# Side-chain replacements in a minibinder for a methionine-binding protein

The starting design is a 73-residue minibinder modelled against the substrate-binding protein of a methionine ABC transporter from Bacillota.

Target sequence: MSFSFYTLKDDEGQLNPALADKQIDANYFQHVPYLESVSKEKGYQFTVAGKIHVEPIGFYSQKIKSKSQLKSGAKIAIPNNPSNEYRSLVLLEANGLIKLKKGLANYQATPADILSNPQKFQFIEVDAAQLTQSLPDVDGAVINTNFVLDAKIDPNSALFRENANSTYANVIVVRKGDENRPEIKKLIAVLQTSAAKKFLLDKYKGAVVPEF

Starting design: LKIYKNEKTLRGEILAFAEFLVKRDGGLDGEIPDEITDEELEEFDKIWDSEEEEEVEVDDDDKNKLKVLAGQI

In silico complex, binder last:
């Protein structure tokens, strides 16, 4: 038995199809709400083999140093996929910038679900992988930590971040029935060790939190 | 057949670290690793930092291979 690891950038739309088409045995790119949403939409027969990490989403800016500097009509970029758009709007609400409708379900919201926007922020919905590139063109952006790290941006430069939340645990996903394969169990066991925990905490300085 | 991994990513690094541990501890048949030293973390960092963006071949010669794609969300 051997591991073969592949990494894709700018082609996230192919990671679940590749798993469904049996081109790969597992993927590692998505959190649980994302998996649930796409599985409902596409009919995938997948399951979580293990929860590995959570990465708190943050608000970043090249133009201001604190949320109090946001002016009326400021442009704010947010992810355009349902679960991360919801997550981003919740972050803004938690920081007193907007208020959302109550009773939003299934981790889904858009700017149309904002009840109160007193500073009249302009929301720009952007593909999550492109948000770091949008930073020069907006007053701020809510960006998933993995993209921040990949762009070599200091995650501690976030003006604010969400608290760690196991709901957004990033997971190893397999086809239903494969979760008990010995090589899958070994991959999960290795990723959930004290050694892996130390690596995550030391390497990413709290921006990537073990979820095991 | 080659699948390009043209940038180092967070999840790619985590998977590379899992592979490092497996190789250190005798492969997939070895014991589950429990601890790592600061020296071993530095060793991994040297390996990871010295790698360019890599081409990853998908080879159909081993049914027991575990193939994993890592992306970004």
């Amino acid at each position: 038995m051997s591991f073969s690891f592949y990494t894709l950038k700018d082609d996230e739309g192919q990671l679940n199809p590749a798993l469904a088409d049996k081109q790969i045995d597992a993927n590692y790119f998505q959190h649980v709400p994302y998996l649930e949403s796409v599985s409902k939409e596409k009919g995938y027969q997948f399951t979580v083999a293990g929860k590995i990490h959570v990465e708190p989403i943050g608000f970043y800016s090249q133009k201001i140093k604190s949320k109090s500097q946001l002016k009326s009509g400021a442009k704010i970029a947010i992810p355009n996929n349902p679960s991360n758009e919801y997550r981003s709007l919740v972050l803004l609400e938690a920081n007193g910038l907007i208020k959302l409708k109550k009773g939003l379900a299934n981790y889904q919201a858009t700017p149309a679900d904002i009840l109160s926007n007193p500073q009249k922020f302009q929301f720009i919905e952007v593909d999550a992988a492109q948000l770091t590139q949008s930073l020069p063109d907006v007053d701020g952006a809510v960006i998933n930590t993995n993209f921040v790290l990949d762009a070599k941006i200091d995650p501690n430069s976030a003006l604010f971040r969400e608290n760690a939340n196991s709901t957004y645990a990033n997971v190893i996903v397999v086809r239903k029935g494969d979760e008990n394969r010995p090589e899958i169990k070994k991959l999960i066991a290795v990723l959930q060790t004290s050694a892996a925990k130390k690596f995550l905490l030391d390497k990413y300085k709290g921006a990537v939190v073990p979820e095991f | 057949l080659k699948i390009y991994k043209n940038e180092k990513t967070l999840r790619g690094e985590i998977l590379a670290f899992a592979e490092f541990l497996v190789k250190r501890d005798g492969g997939l048949d070895g014991e589950i690793p429990d601890e790592i030293t600061d020296e071993e973390l530095e060793e991994f960092d040297k390996i990871w930092d010295s790698e360019e963006e890599e081409e990853v071949e998908v080879d159909d010669d081993d049914k027991n291979k575990l193939k994993v794609l890592a992306g970004q969300i």

The binder's first helix lies along a nonpolar surface that includes target Phe5, Tyr28, Val190 and Phe199. Its second helix forms salt bridges with target Lys198 and Lys203. Its third strand, near the C-terminus, makes backbone hydrogen bonds to the target strands around Ser4 and Ala26.

All structures and rankings here are computational predictions, with no measured affinities behind them. Each design is compared with the parent sequence, the best found up to that point. Residues belong to the binder unless marked as the target's.

## 1. Ala70→Lys

Ala70, in the third strand, forms a backbone hydrogen bond with target Leu8. The design ranks lower and is set aside. Lys70 has no persistent contact with the target, and the binder moves, bringing its N-terminus against target Ser2, Tyr6 and Leu187. A long, charged side chain probably fits poorly where the backbones approach so closely.

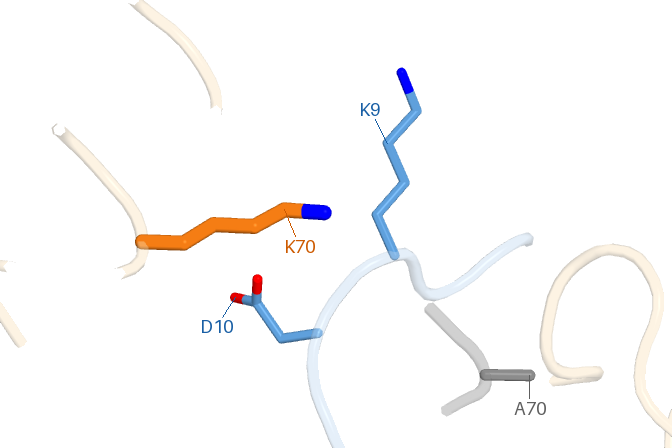
Ala70→Lys near target Lys9 and Asp10, with the old binder overlaid on the new pose, the old side chain gray, the new one orange and target residues blue. Each close-up shows one of several predicted models, with close polar atoms joined by dashes; the text follows the consensus of the predictions, so the two can differ.

## 2. Val68→Tyr

In the same strand, Val68 rests against target Phe5 and Ala26. With tyrosine here, the design falls below the parent sequence. The binder again changes position, and Tyr68 fails to engage the target consistently. The space that holds valine may be too small for an aromatic ring.

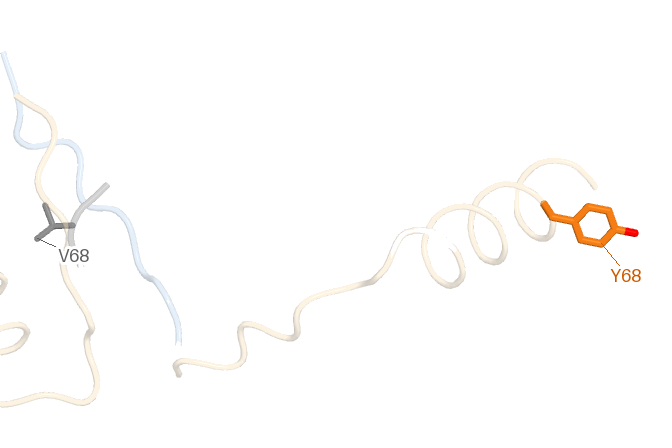
Val68→Tyr, with the old binder overlaid on the new pose and no target residue near enough to draw.

## 3. Leu41→Phe/Glu57→Lys

Leu41, in the second helix, contacts target Lys198 and Phe199, while Glu57, in the second strand, only grazes target Tyr6. The pair ranks lower and is not kept. Phe41 retains leucine's partners, but Lys57 has no stable contact, the binder is displaced and Ile36 leaves target Lys198. Either the added bulk or the reversed charge could be responsible.

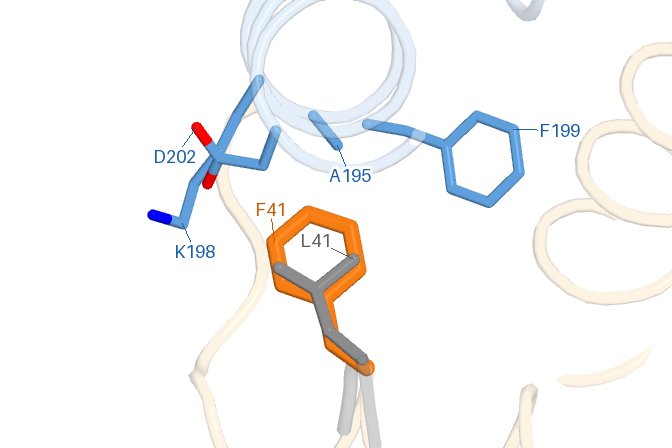
Leu41→Phe with target Ala195, Lys198, Phe199 and Asp202.

## 4. Asn64→Asp

Asn64 sits in the loop before the third strand, in marginal contact with target Met1 and Ser2. This replacement ranks higher, and the design becomes the parent sequence. Asp64 forms a backbone hydrogen bond with target Ser2. Elsewhere, Leu1 settles against target Leu8 and Gln14, and Ile3 against target Tyr6. Extended strand pairing may explain the gain, although the contacts do not show why aspartate promotes it.

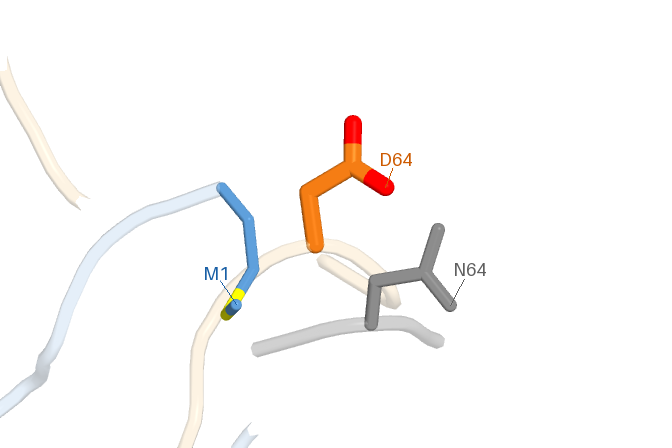
Asn64→Asp beside target Met1.

## 5. Ile3→Val/Pro33→Asp

Ile3, in the first strand, lies against target Tyr6. Pro33, in the loop between the helices, brushes target Val190 and Thr193. The design ranks higher, so both replacements join Asp64 in the parent sequence.

Val3 keeps the contact with target Tyr6. Asp33 has no lasting partner, but its neighbors Ile32 and Asp34 now reach target Val190 and Thr193, respectively. Removing the rigid proline may let the loop fit more closely, though neither replacement is tested alone.

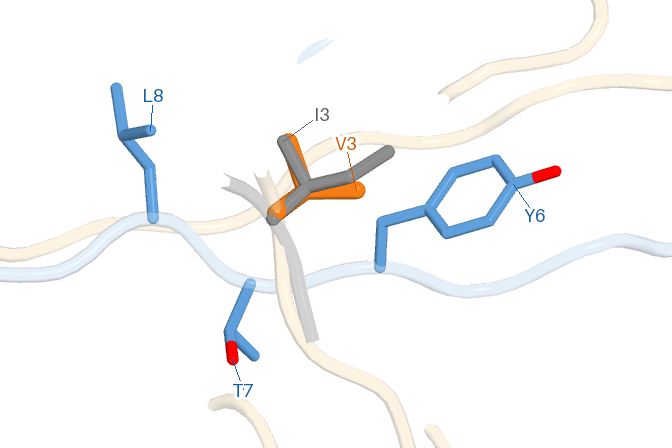
Ile3→Val with target Tyr6, Thr7 and Leu8.

## 6. Ile36→Leu/Val68→Ile

Loop residue Ile36 contacts target Ala195 and Lys198. Val68 touches target Phe5 and Ala26, and its backbone pairs with target Ser4 and Tyr6. The ranking is essentially unchanged, and the parent sequence stays.

Leu36 extends to target Phe199, and Ile68 to target Phe3 and Leu187. Meanwhile, Phe17 loses target Ala195 and Ala196, and Asp34 loses a backbone bond to target Ser194. These gains and losses may cancel.

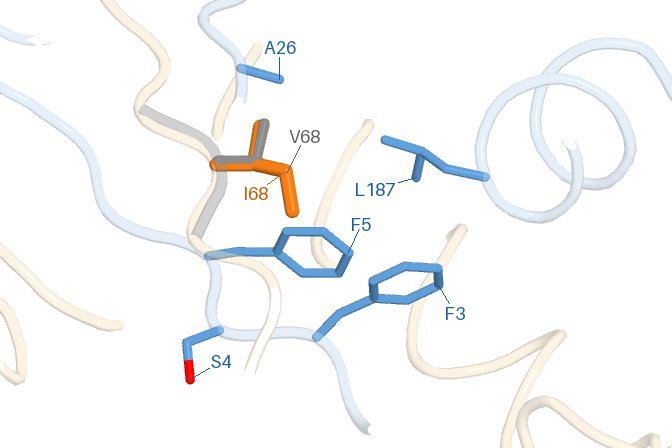
Val68→Ile with target Phe3, Ser4, Phe5, Ala26 and Leu187.

## 7. Glu35→Tyr/Ala70→Lys

Glu35, in the loop between the helices, skims target Ala195. In this parent sequence, Ala70 bonds through its backbone to target Tyr6 and Leu8 and lies against target Tyr28. Together the replacements rank lower and are dropped.

Tyr35 remains peripheral. Lys70 makes only glancing contacts in place of alanine's backbone bonds, and Lys67 loses its salt bridge to target Asp25. Lysine is the likelier cause, since it also lowers the ranking on its own in design 1.

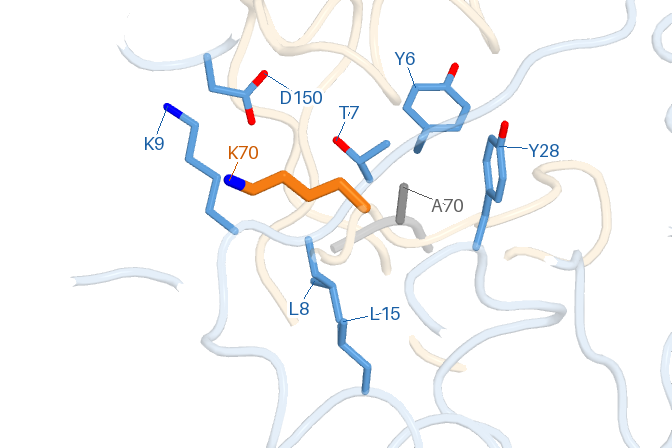
Ala70→Lys with target Tyr6, Thr7, Leu8, Lys9, Leu15, Tyr28 and Asp150.

## 8. Val3→Glu/Leu15→Gln

Val3 contacts target Tyr6, and Leu15, in the first helix, sits against target Phe5 and Tyr28. The design ranks below the parent sequence, which is retained. Glu3 disengages from the target. Gln15 keeps target Phe5 and hydrogen-bonds to the backbone of target Tyr6, but loses target Tyr28. Polar side chains probably cover these aromatic surfaces less well, though the two effects cannot be separated.

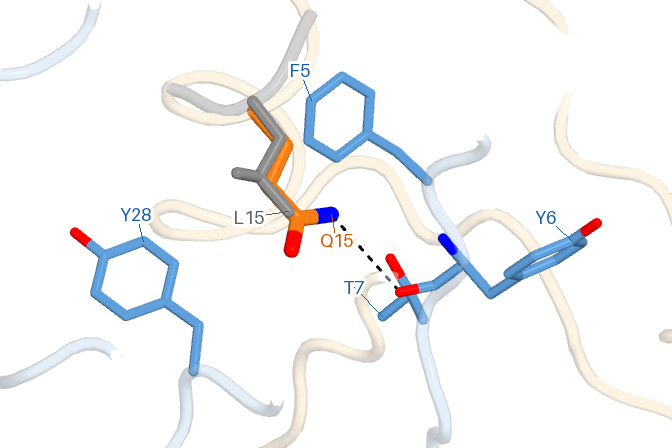
Leu15→Gln with target Phe5, Tyr6, Thr7 and Tyr28.

## 9. Val68→Ile

Val68, which lies against target Phe5 and Ala26, is now replaced alone. The design ranks level with the parent sequence and is not adopted. Ile68 preserves the strand pairing and again reaches target Phe3 and Leu187, while Arg11 and Ile73 gain hydrogen bonds to target Asn146. The site appears to accept a slightly larger branched side chain, unlike tyrosine, but the added contacts bring no predicted benefit.

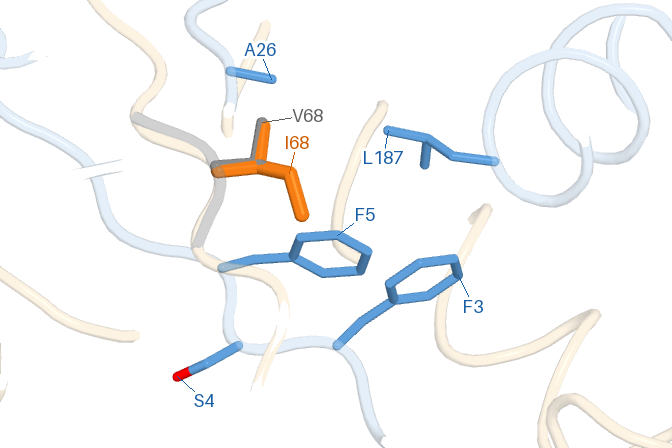
Val68→Ile among target Phe3, Ser4, Phe5, Ala26 and Leu187.

## 10. Lys5→Ile

Lys5, in the first strand, hydrogen-bonds to the backbone of target Phe5 and lies along target Tyr6. Isoleucine ranks lower and is discarded. It only brushes target Thr7, and nearby Tyr4 and Glu7 lose interactions with target Lys9 and Thr7, respectively. Lysine's reach and terminal amine, both absent from isoleucine, probably help secure this strand.

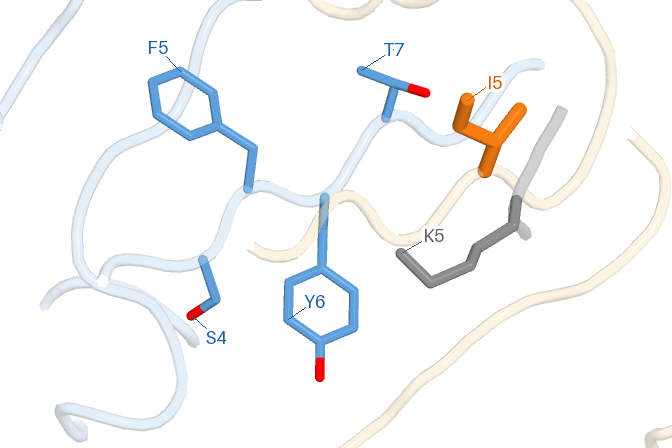
Lys5→Ile with target Ser4, Phe5, Tyr6 and Thr7.

## 11. Lys5→Val/Leu66→Lys

Lys5 engages target Phe5 and Tyr6. Leu66, in the third strand, pairs with the backbone of target Ser2 and Ser4 and nestles among target Phe3, Asp25, Glu183 and Ile184. This design ranks far lower, leaving the parent sequence in place.

Val5 makes only slight contact with target Thr7, Lys66 holds no consistent partner, and Val3 and Tyr4 also lose contacts. Valine probably shares the shortcomings of isoleucine at position 5. The larger drop suggests an added cost from placing a charge at leucine's partly nonpolar site, but Lys66 is not tested alone.

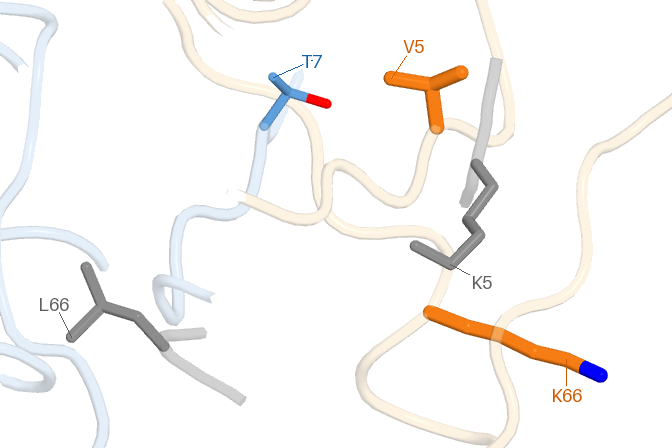
Leu66→Lys and Lys5→Val with target Thr7, the old binder overlaid on the new pose.

## 12. Asp45→Glu/Val56→Leu

Asp45, in the second helix, forms a salt bridge with target Lys203, and Val56, in the second strand, touches target Tyr6. The ranking holds steady, and neither replacement is carried forward. Glu45 keeps the salt bridge and Leu56 the aromatic contact, although Lys5 and Lys67 no longer lie against target Tyr6. Both positions seem to tolerate a longer side chain of the same chemistry.

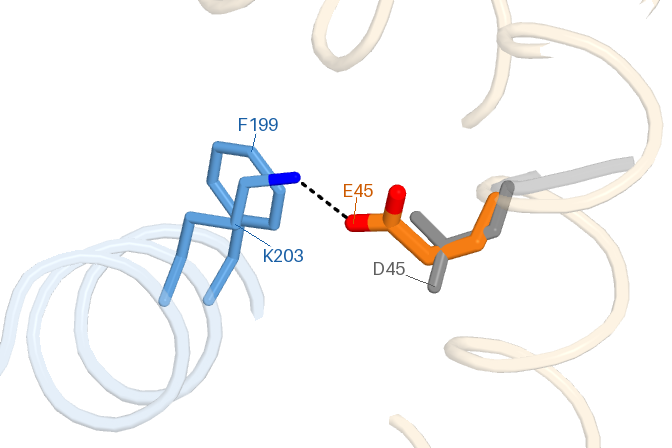
Asp45→Glu with target Phe199 and Lys203.

## 13. Thr9→His

Thr9, just before the first helix, lightly touches target Thr7 and Asp150. The design ranks about the same, so threonine stays. His9 rests more firmly on target Thr7 and hydrogen bonds to target Asn146 appear elsewhere, but Ala70 loses target Tyr28. The position probably lies at the rim of the interface, with room for a larger ring.

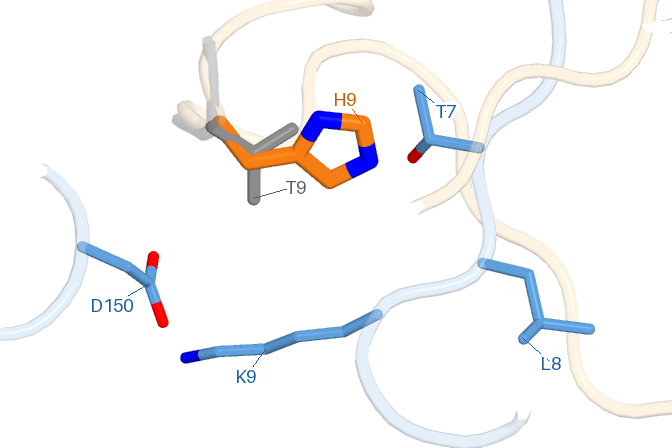
Thr9→His with target Thr7, Leu8, Lys9 and Asp150.

## 14. Leu1→Phe

The N-terminal Leu1 lies against target Leu8 and Gln14. Phenylalanine lowers the ranking and is not retained. Phe1 moves to target Met1 and Phe3, while Val3 loses target Tyr6 and Tyr4 loses its backbone bond to target Thr7. The ring appears to relocate the terminus at the expense of the first strand's pairing.

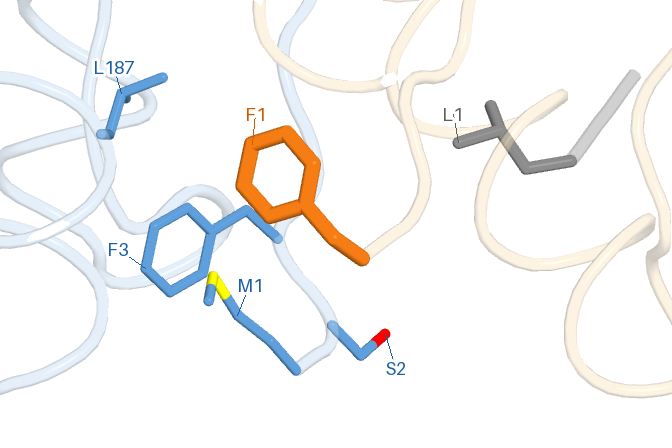
Leu1→Phe with target Met1, Ser2, Phe3 and Leu187, the old binder overlaid on the new pose.

## 15. Ile14→Arg/Lys67→Asp

Ile14, in the first helix, contacts target Tyr28 and Leu200. Lys67, in the third strand, touches target Tyr6 and Ile24, pairs with the backbone of target Asp25 and Ala26, and forms a salt bridge with that aspartate. The combination ranks far lower and is dropped.

Arg14 keeps isoleucine's partners and adds others, including a salt bridge to target Glu55. Asp67 gains a hydrogen bond to target Ser4 but loses the salt bridge, the nonpolar contacts and the pairing with target Ala26. Repulsion from target Asp25 and burial of arginine in a largely nonpolar site are both plausible causes.

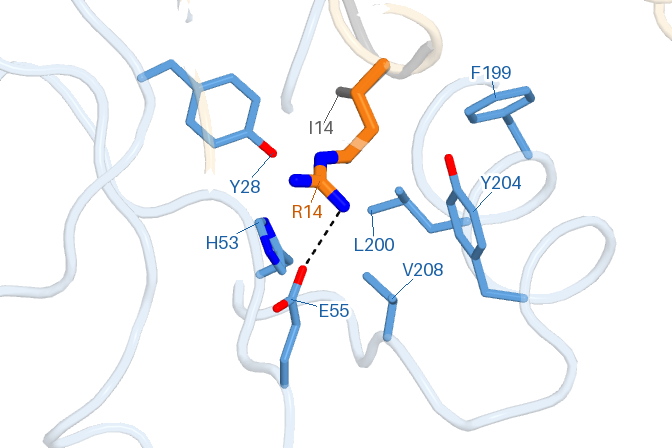
Ile14→Arg with target Tyr28, His53, Glu55, Phe199, Leu200, Tyr204 and Val208.

## 16. Val56→Leu/Asp64→Thr

Val56 contacts target Tyr6, and Asp64 pairs with the backbone of target Ser2. There is no clear change in rank, and the parent sequence is kept. Leu56 and Thr64 preserve both interactions, which suggests that the earlier gain at position 64 does not require a negative charge.

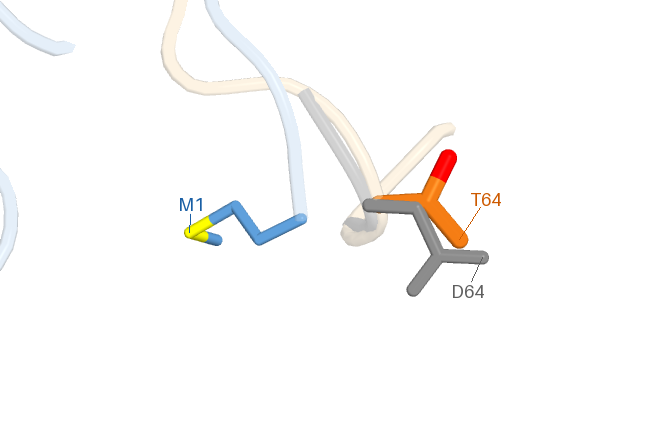
Asp64→Thr beside target Met1.

## The resulting design and the target's preferences

The best overall is design 5, carrying Ile3→Val/Pro33→Asp/Asn64→Asp. It ranks far higher than the starting design, and its interface is predicted with confidence.

Final sequence: LKVYKNEKTLRGEILAFAEFLVKRDGGLDGEIDDEITDEELEEFDKIWDSEEEEEVEVDDDDKDKLKVLAGQI

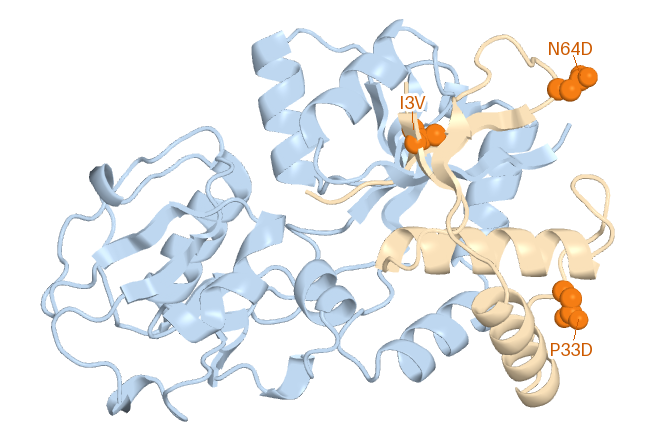
The final complex, with the target pale blue, the binder pale orange and the side chains that differ from the start as orange spheres.

The predictions favor close backbone pairing from residue 64 to 71, with aspartate or threonine at 64, leucine at 66, lysine at 67 beside target Asp25, valine or isoleucine at 68 and alanine at 70. At the N-terminus, they favor Leu1, a nonpolar residue at 3 and the long, hydrogen-bonding Lys5. Aspartate in place of Pro33 is favored together with Val3.

In the models, the first helix covers the target's nonpolar surface with Leu10, Ile14, Leu15, Phe17, Leu21 and Val22, supported by Leu41 and Phe44 from the second. Arg11 pairs with target Glu55, and acidic residues at 13, 38 and 45 meet target Lys198 and Lys203. Most of these helix positions are never varied, so their roles are inferred from contacts.

The predictions disfavor aromatic rings at 1 and 68, lysine at 70 and short branched residues at 5. On the evidence of paired replacements only, they also argue against polar or charged residues at 3, 14, 15 and 66, and against an acid at 67. Extra contacts alone do not raise the ranking, and designs that disrupt the strand pairing tend to rank lower.